Designing a minibinder against a Kribbella SMI1/KNR4 family protein

A glutamine in a surface loop stood at the center of this site, offering hydrogen bonds through both its side chain and its backbone. Nearby lay a small nonpolar patch and a helix rich in acidic residues. The target was an SMI1/KNR4 family protein from Kribbella, possibly one domain of it, and the binder had 80 residues. All structures and outcomes here were predicted by computer, with no experimental check.

Target sequence: MNDSTMDKVFDRLLSRGVSKSEFRGCSPQEIGEIKARQGVSAIPGEYLCYLQHIGRGAGSFQKGTDAYYPNVLDLKEAAEELLEENGSKIVLGPKSLVFEMHQGYEFAWFPDVETNRPAVNWYSEVSGDEIKEWPSLPAYLMYRLRGG

Starting binder: GEIEWVTLKNLKIIKEKLKPEFKEIVQEILEEFEGLEKVSVKHVKRKLKLLGKKRGIDPKVVKEQVELFEKLAKELAKLE

Structure prediction before any mutation:
């Protein structure tokens, strides 16, 4: 779990019945759009790998969650709106990238995409400003796959 | 806070009351959520606002359709 890699994430998806033919990756142009719309100049290597292999979907994985292109383009704005609506003291910052939002009330983000292997932060309006953190994107995703 | 939900059954009903451009948005949500029971009211509102704006729809019409969605979601929830 703590030493998870994106290869292990993909293997877990395959073992749970997602076929390789259901992996839908982003093009370089689509990745560029994500950078521009999220206002960042870099994509962390593991997130780049994610985008290249499943950035547009992976079968039923993450059904009901906005994570994929093109929905991901708008998630930073959506997260900022949610934080403002809830009176949160959390500030995402200019180097943040919001890569996941579940049903408009939970979201996950990298606090600084210029970090070599950024942690994943998680917010839910249910629990408020007591955020959760995983040491990396693969650790977070393996956690998500363990629960479903 | 409490999360407000709309069932996919009720969302299908609401879709038919919306203007055509907003029916398309709700249909996309229904397809993305196929097999699930419900979606949050916040998610639907955000999609209506965002895609309405992107498609150049008059902000006043977007506001009216979002408010209609909210009203109908609340009314239908009372019948559950």
């Amino acid at each position: 779990m703590n030493d998870s890699t994106m290869d292990k994430v993909f293997d877990r998806l395959l073992s749970r019945g997602v076929s390789k033919s259901e992996f839908r990756g982003c093009s370089p142009q689509e990745i560029g759009e994500i950078k521009a719309r999220q206002g960042v100049s870099a994509i962390p290597g593991e997130y780049l790998c994610y985008l290249q292999h499943i950035g547009r979907g992976a079968g039923s994985f993450q059904k009901g969650t906005d994570a994929y292109y093109p929905n991901v383009l708008d998630l930073k704005e959506a997260a900022e709106e949610l934080l403002e609506e809830n009176g949160s003291k959390i500030v995402l910052g200019p180097k943040s990238l919001v890569f996941e939002m579940h049903q408009g009330y939970e979201f996950a983000w990298f606090p600084d995409v210029e970090t070599n292997r950024p942690a994943v932060n998680w917010y839910s309006e249910v629990s408020g400003d007591e955020i959760k953190e995983w040491p990396s994107l693969p650790a977070y995703l393996m956690y998500r796959l363990r629960g479903g | 806070g409490e999360i407000e939900w709309v069932t996919l059954k009720n969302l299908k009903i609401i879709k038919e009351k919306l203007k055509p451009e907003f029916k398309e948005i709700v249909q996309e949500i229904l397809e993305e959520f196929e097999g699930l029971e419900k979606v949050s009211v916040k998610h639907v509102k955000r999609k209506l606002k965002l895609l309405g704006k992107k498609r150049g729809i008059d902000p006043k019409v977007v506001k009216e359709q979002v408010e209609l969605f909210e009203k109908l979601a609340k009314e239908l929830a009372k019948l559950e």

At the start, binder W5, F33, S40 and H43 surrounded that glutamine, target Q103, while the binder's third helix presented lysines and an arginine to the acidic residues. Each mutant was made from the best design so far, called the template, and compared with it.

1. K42→H replaced a third-helix lysine that lay against target L82 and formed salt bridges with target E85 and E125. Predicted affinity fell. The histidine touched only target G104, so the lost charge pairing was the likely cost.

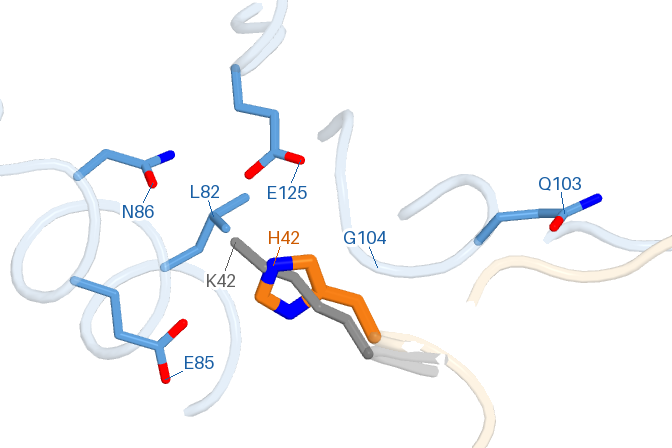
K42→H, with the old side chain gray, the new one orange, and target residues including L82, E85 and E125 blue. Each close-up shows one of several predicted models, with close polar atoms joined by dashes; the text counts only contacts that most of the models share.

2. S40→Q + K42→Q changed the same lysine and a second-strand serine that hydrogen-bonded to target Q103. Predicted affinity fell sharply. No reliable bound arrangement emerged, and the two effects could not be separated.

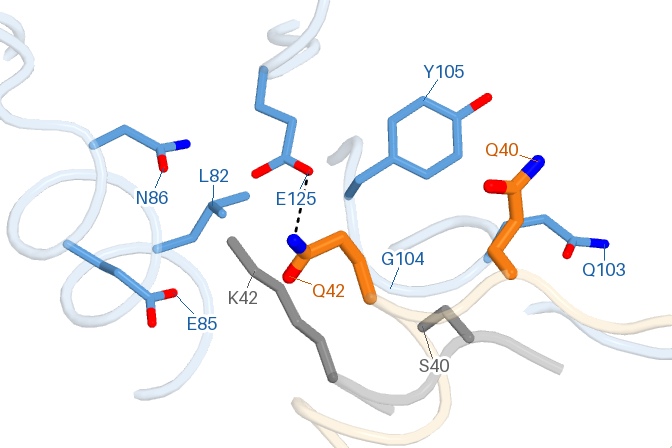
S40→Q + K42→Q beside target E85, Q103, Y105 and E125.

3. F33→Y + H43→Y altered two residues resting on target Q103, the first also on target G64. The mutant was predicted to bind worse. Y33 hydrogen-bonded to both, and Y43 to target D66, but binder S40 lost its packing against Q103. Crowding may have outweighed the added bonds.

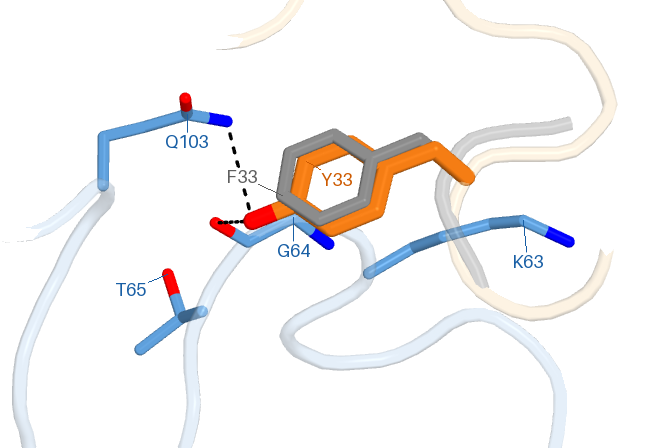
F33→Y near target K63, G64, T65 and Q103.

4. F33→N removed the second-helix ring that touched target G64 and Q103. Predicted affinity rose, and this mutant became the template. N33 hydrogen-bonded to Q103, binder V39 joined the packing there, and binder R46 traded target D66 for E81. A smaller polar residue probably let the target loop settle more closely.

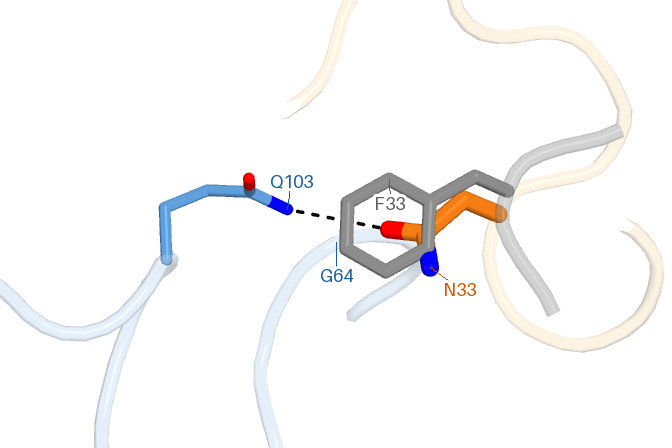
F33→N with target G64 and Q103.

5. E31→D shortened a second-helix residue whose backbone hydrogen-bonded to target K63. Predicted affinity was about the same, and the template stayed. D31 only grazed K63, suggesting that the bond mattered little.

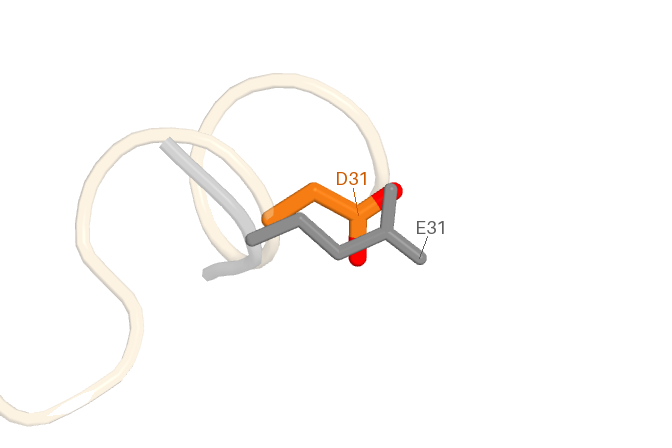
E31→D, with no target residue near enough to be drawn.

6. K54→L replaced a third-helix lysine that paired with target D74 but sat near the positive target R37. The mutation was predicted to impair binding. The leucine touched target P70, and distant binder I3 lost contact with target E125 and V126. The salt bridge was apparently worth more than relief from repulsion.

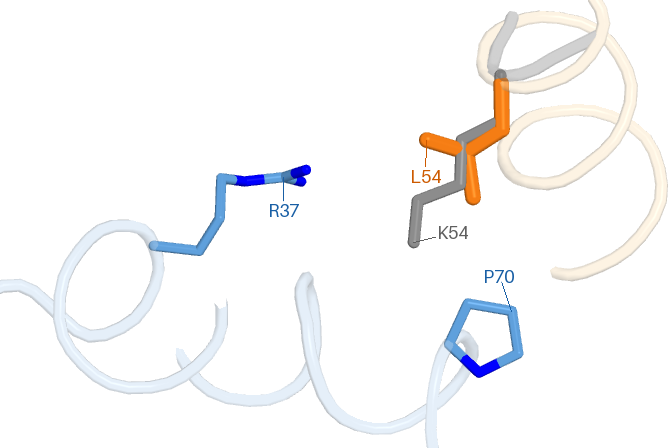
K54→L near target R37 and P70, with the old binder laid onto the new pose.

7. R46→Y + F69→H changed a third-helix arginine, which touched target A78 and paired with target E81 and E85, and a fourth-helix residue without steady target contact. Predicted affinity increased, and both mutations entered the template. Y46 hydrogen-bonded to target D66 and covered target A78 and M101, while H69 stayed out of the interface. Binder H43 gained a backbone-to-backbone hydrogen bond with target Q103, and binder K45 took over from K42 in pairing with E85. Covering the nonpolar patch plausibly helped, although neither mutation was tested alone.

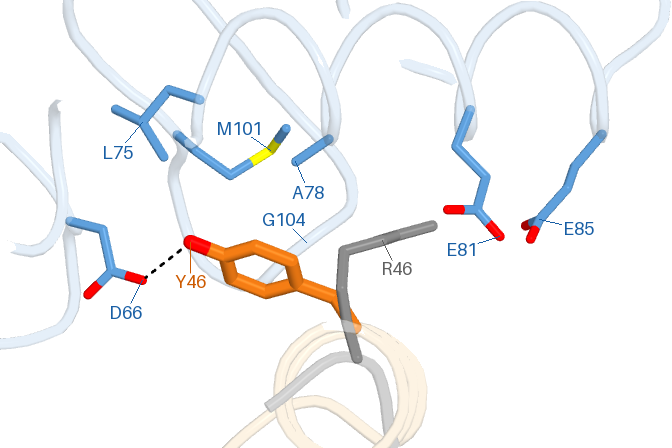
R46→Y among target D66, A78, E81, E85 and M101.

8. H43→T replaced the third-helix histidine that lay against target Q103 and shared that backbone bond. Predicted affinity decreased greatly. The threonine still hydrogen-bonded to Q103, but the link between backbones was gone, and binder I3 lost its contacts. A side chain branching so near the backbone may have shifted the binder.

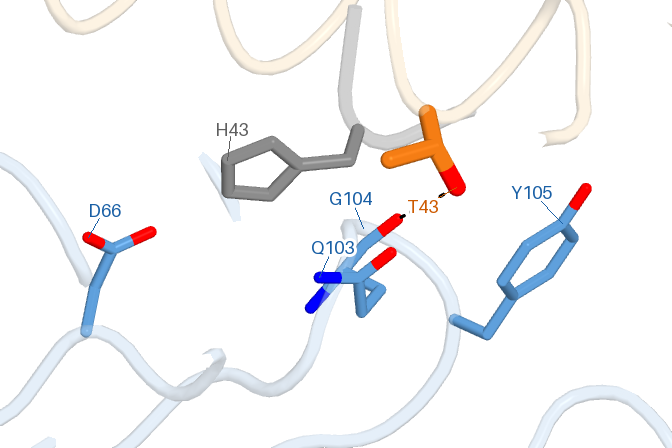
H43→T beside target D66, Q103, G104 and Y105.

9. S40→E + Y46→W enlarged the serine bonded to target Q103 and the tyrosine over target D66, A78 and M101. This pair was predicted to bind far worse, and the binder could not be placed reliably. Both mutants that enlarged S40 ended this way, hinting at limited room, though each carried a second mutation.

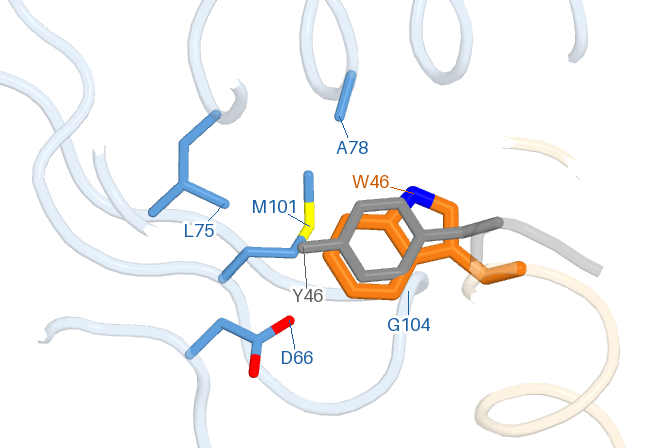
Y46→W with target D66, L75, A78 and M101.

10. H43→N put an amide in place of the ring lying on target Q103. Predicted affinity held steady, and the template kept H43. The asparagine preserved both the packing and the bond between backbones, so the ring itself seemed dispensable.

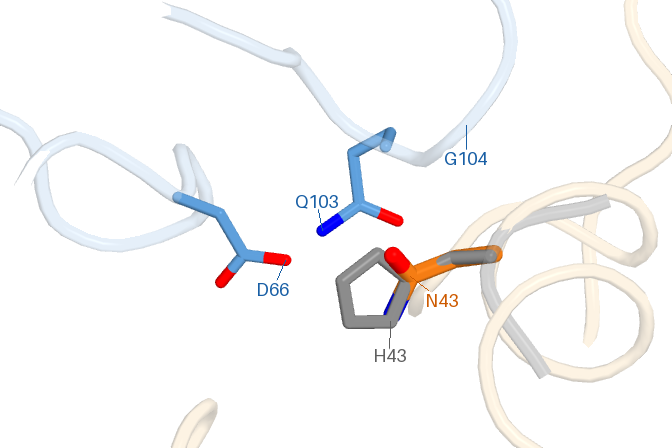
H43→N near target D66, Q103 and G104.

11. L36→V + Y46→E changed a loop leucine touching target K63 and the tyrosine on the nonpolar patch. Predicted affinity fell steeply. V36 still reached K63, but E46 kept only target A78, and binder E32 and H43 lost their backbone bonds to the target. A carboxylate among the target's acidic residues was the likelier cause.

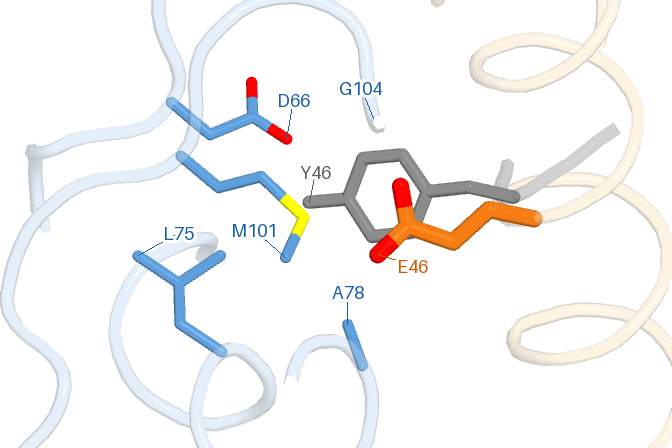
Y46→E beside target D66, A78 and M101.

12. E32→V + K49→W replaced a glutamate near target D66, whose backbone bonded to target K63, and a third-helix lysine paired with target E81 and E85. Together they were predicted to impair binding severely. V32 scarcely reached K63, and W49 lay on target E77, A78 and E81. Binder W5 and L36 also lost contacts. The new packing apparently could not offset these losses.

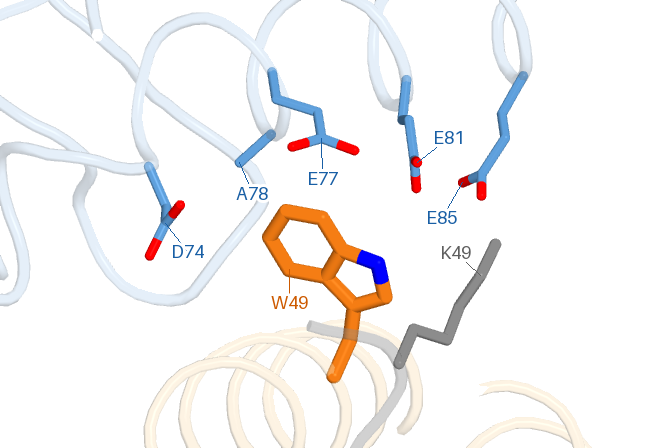
K49→W with target E77, A78, E81 and E85.

13. H43→D exchanged the histidine on target Q103 for an acid. The mutant was predicted to bind much worse. D43 still touched Q103, but lost the backbone bond and sat near target D66. Since the similarly sized, neutral asparagine had been tolerated, charge repulsion was the probable reason.

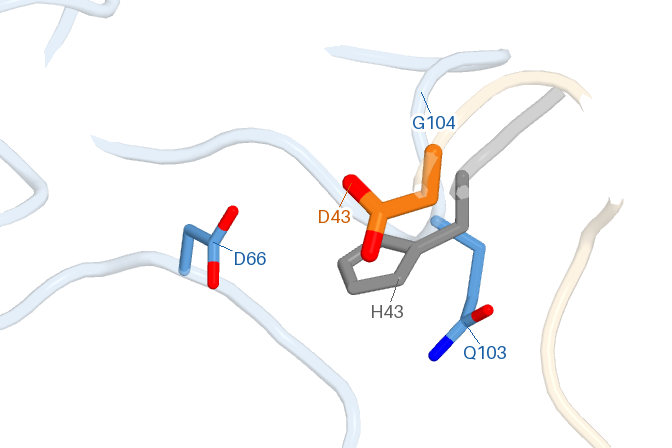
H43→D beside target D66, Q103 and G104.

14. Y46→M replaced the tyrosine that bonded to target D66 and covered target A78 and M101. Predicted affinity hardly moved, so Y46 stayed. Methionine gave up D66 but kept the other two, suggesting that nonpolar packing mattered more here than the hydrogen bond.

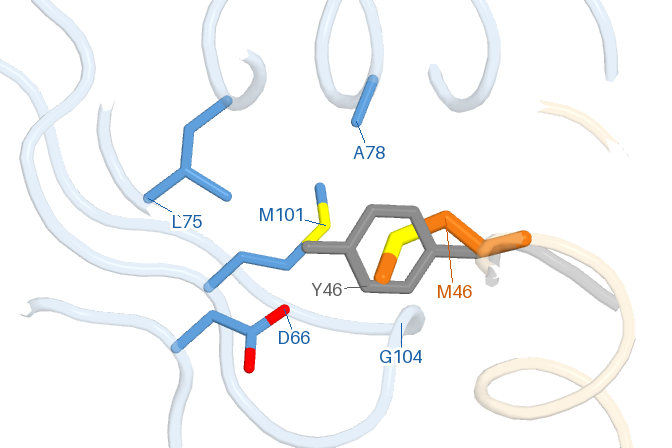
Y46→M among target D66, L75, A78 and M101.

15. H43→Y + Y46→R changed the histidine on target Q103 and the tyrosine over target A78 and M101. A large decrease in predicted affinity followed. Y43 touched Q103 without the backbone bond, while R46 left the patch for target E81 and E85, and binder K49 lost its bridge to E85. Either mutation could have been responsible.

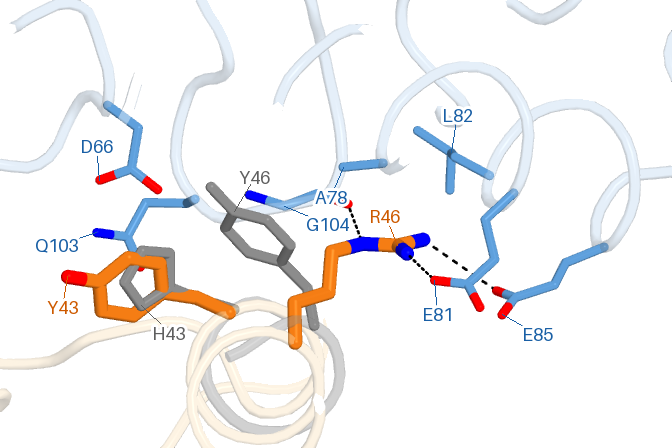
H43→Y + Y46→R with target D66, A78, E81, E85 and Q103.

16. N33→D placed a charge where the asparagine had hydrogen-bonded to target Q103. Predicted binding was essentially unchanged, and N33 was retained. D33 merely brushed target K63 and G64, while the backbone of binder E34 bonded to K63. The earlier gain at position 33 thus probably owed more to removing bulk than to the Q103 bond.

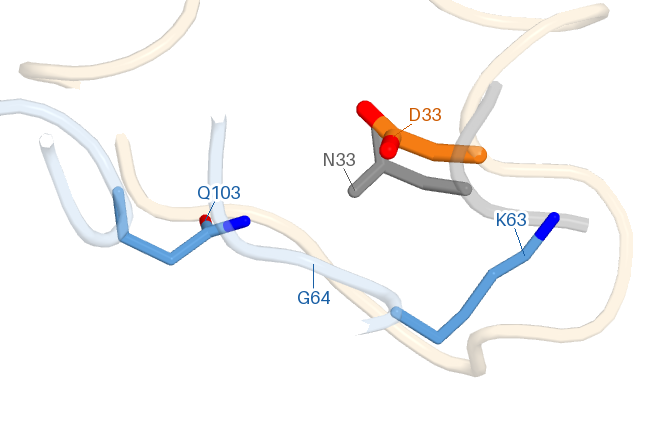
N33→D near target K63, G64 and Q103.

17. N33→W + K45→R altered the same asparagine and a third-helix lysine paired with target E85. Predicted affinity decreased sharply. R45 kept the salt bridge, whereas W33 spread over target G64, T65 and Q103, and binder V39 lost contact with Q103. Renewed bulk at position 33 was the more plausible cause.

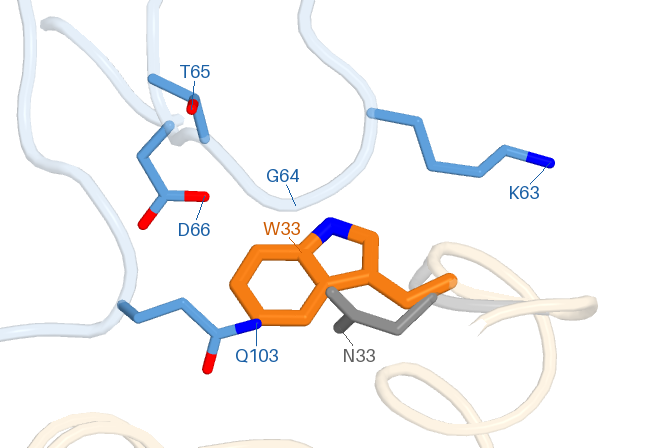
N33→W beside target G64, T65 and Q103.

18. W5→T + L50→K replaced a first-strand tryptophan on target Q103 and Y105 and a third-helix leucine on target D74. The mutant was predicted to bind worse. K50 formed a salt bridge with D74, but T5 made no lasting contact, and binder Y46 lost its bond to target D66 and its contact with target M101. The added charge pair seemingly did not repay those losses.

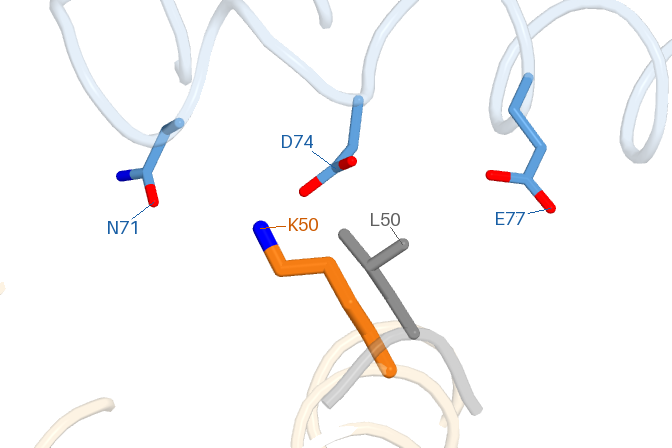
L50→K with target N71, D74 and E77.

The best design was mutant 7, which carried F33→N + R46→Y + F69→H and was predicted to bind far better than the start, with a confidently modelled interface.

Final binder: GEIEWVTLKNLKIIKEKLKPEFKEIVQEILEENEGLEKVSVKHVKYKLKLLGKKRGIDPKVVKEQVELHEKLAKELAKLE

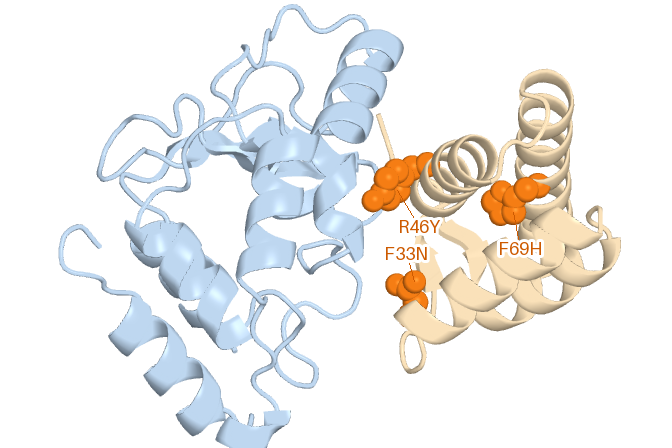
The final complex, with the target pale blue, the binder pale orange, and the side chains that differ from the start as orange spheres.

The predictions favored a close fit around target Q103. On the binder, this meant serine at 40, a small polar residue at 33, and histidine or asparagine at 43 to preserve the bond between backbones. Binder I3 and W5 added packing on target Y105. Position 46 did best with tyrosine or methionine covering target A78 and M101. Binder lysines 42, 45, 49, 53 and 54 paired with target E125, E85, E81, E77 and D74, respectively, though only 42 and 54 were tested singly.

The predictions disfavored threonine or aspartate at 43 and the replacements tried for lysines 42 and 54. Less certainly, because the evidence came largely from paired mutations, they also argued against aromatic bulk at 33, larger residues at 40, tyrosine at 43, and a charge or tryptophan at 46.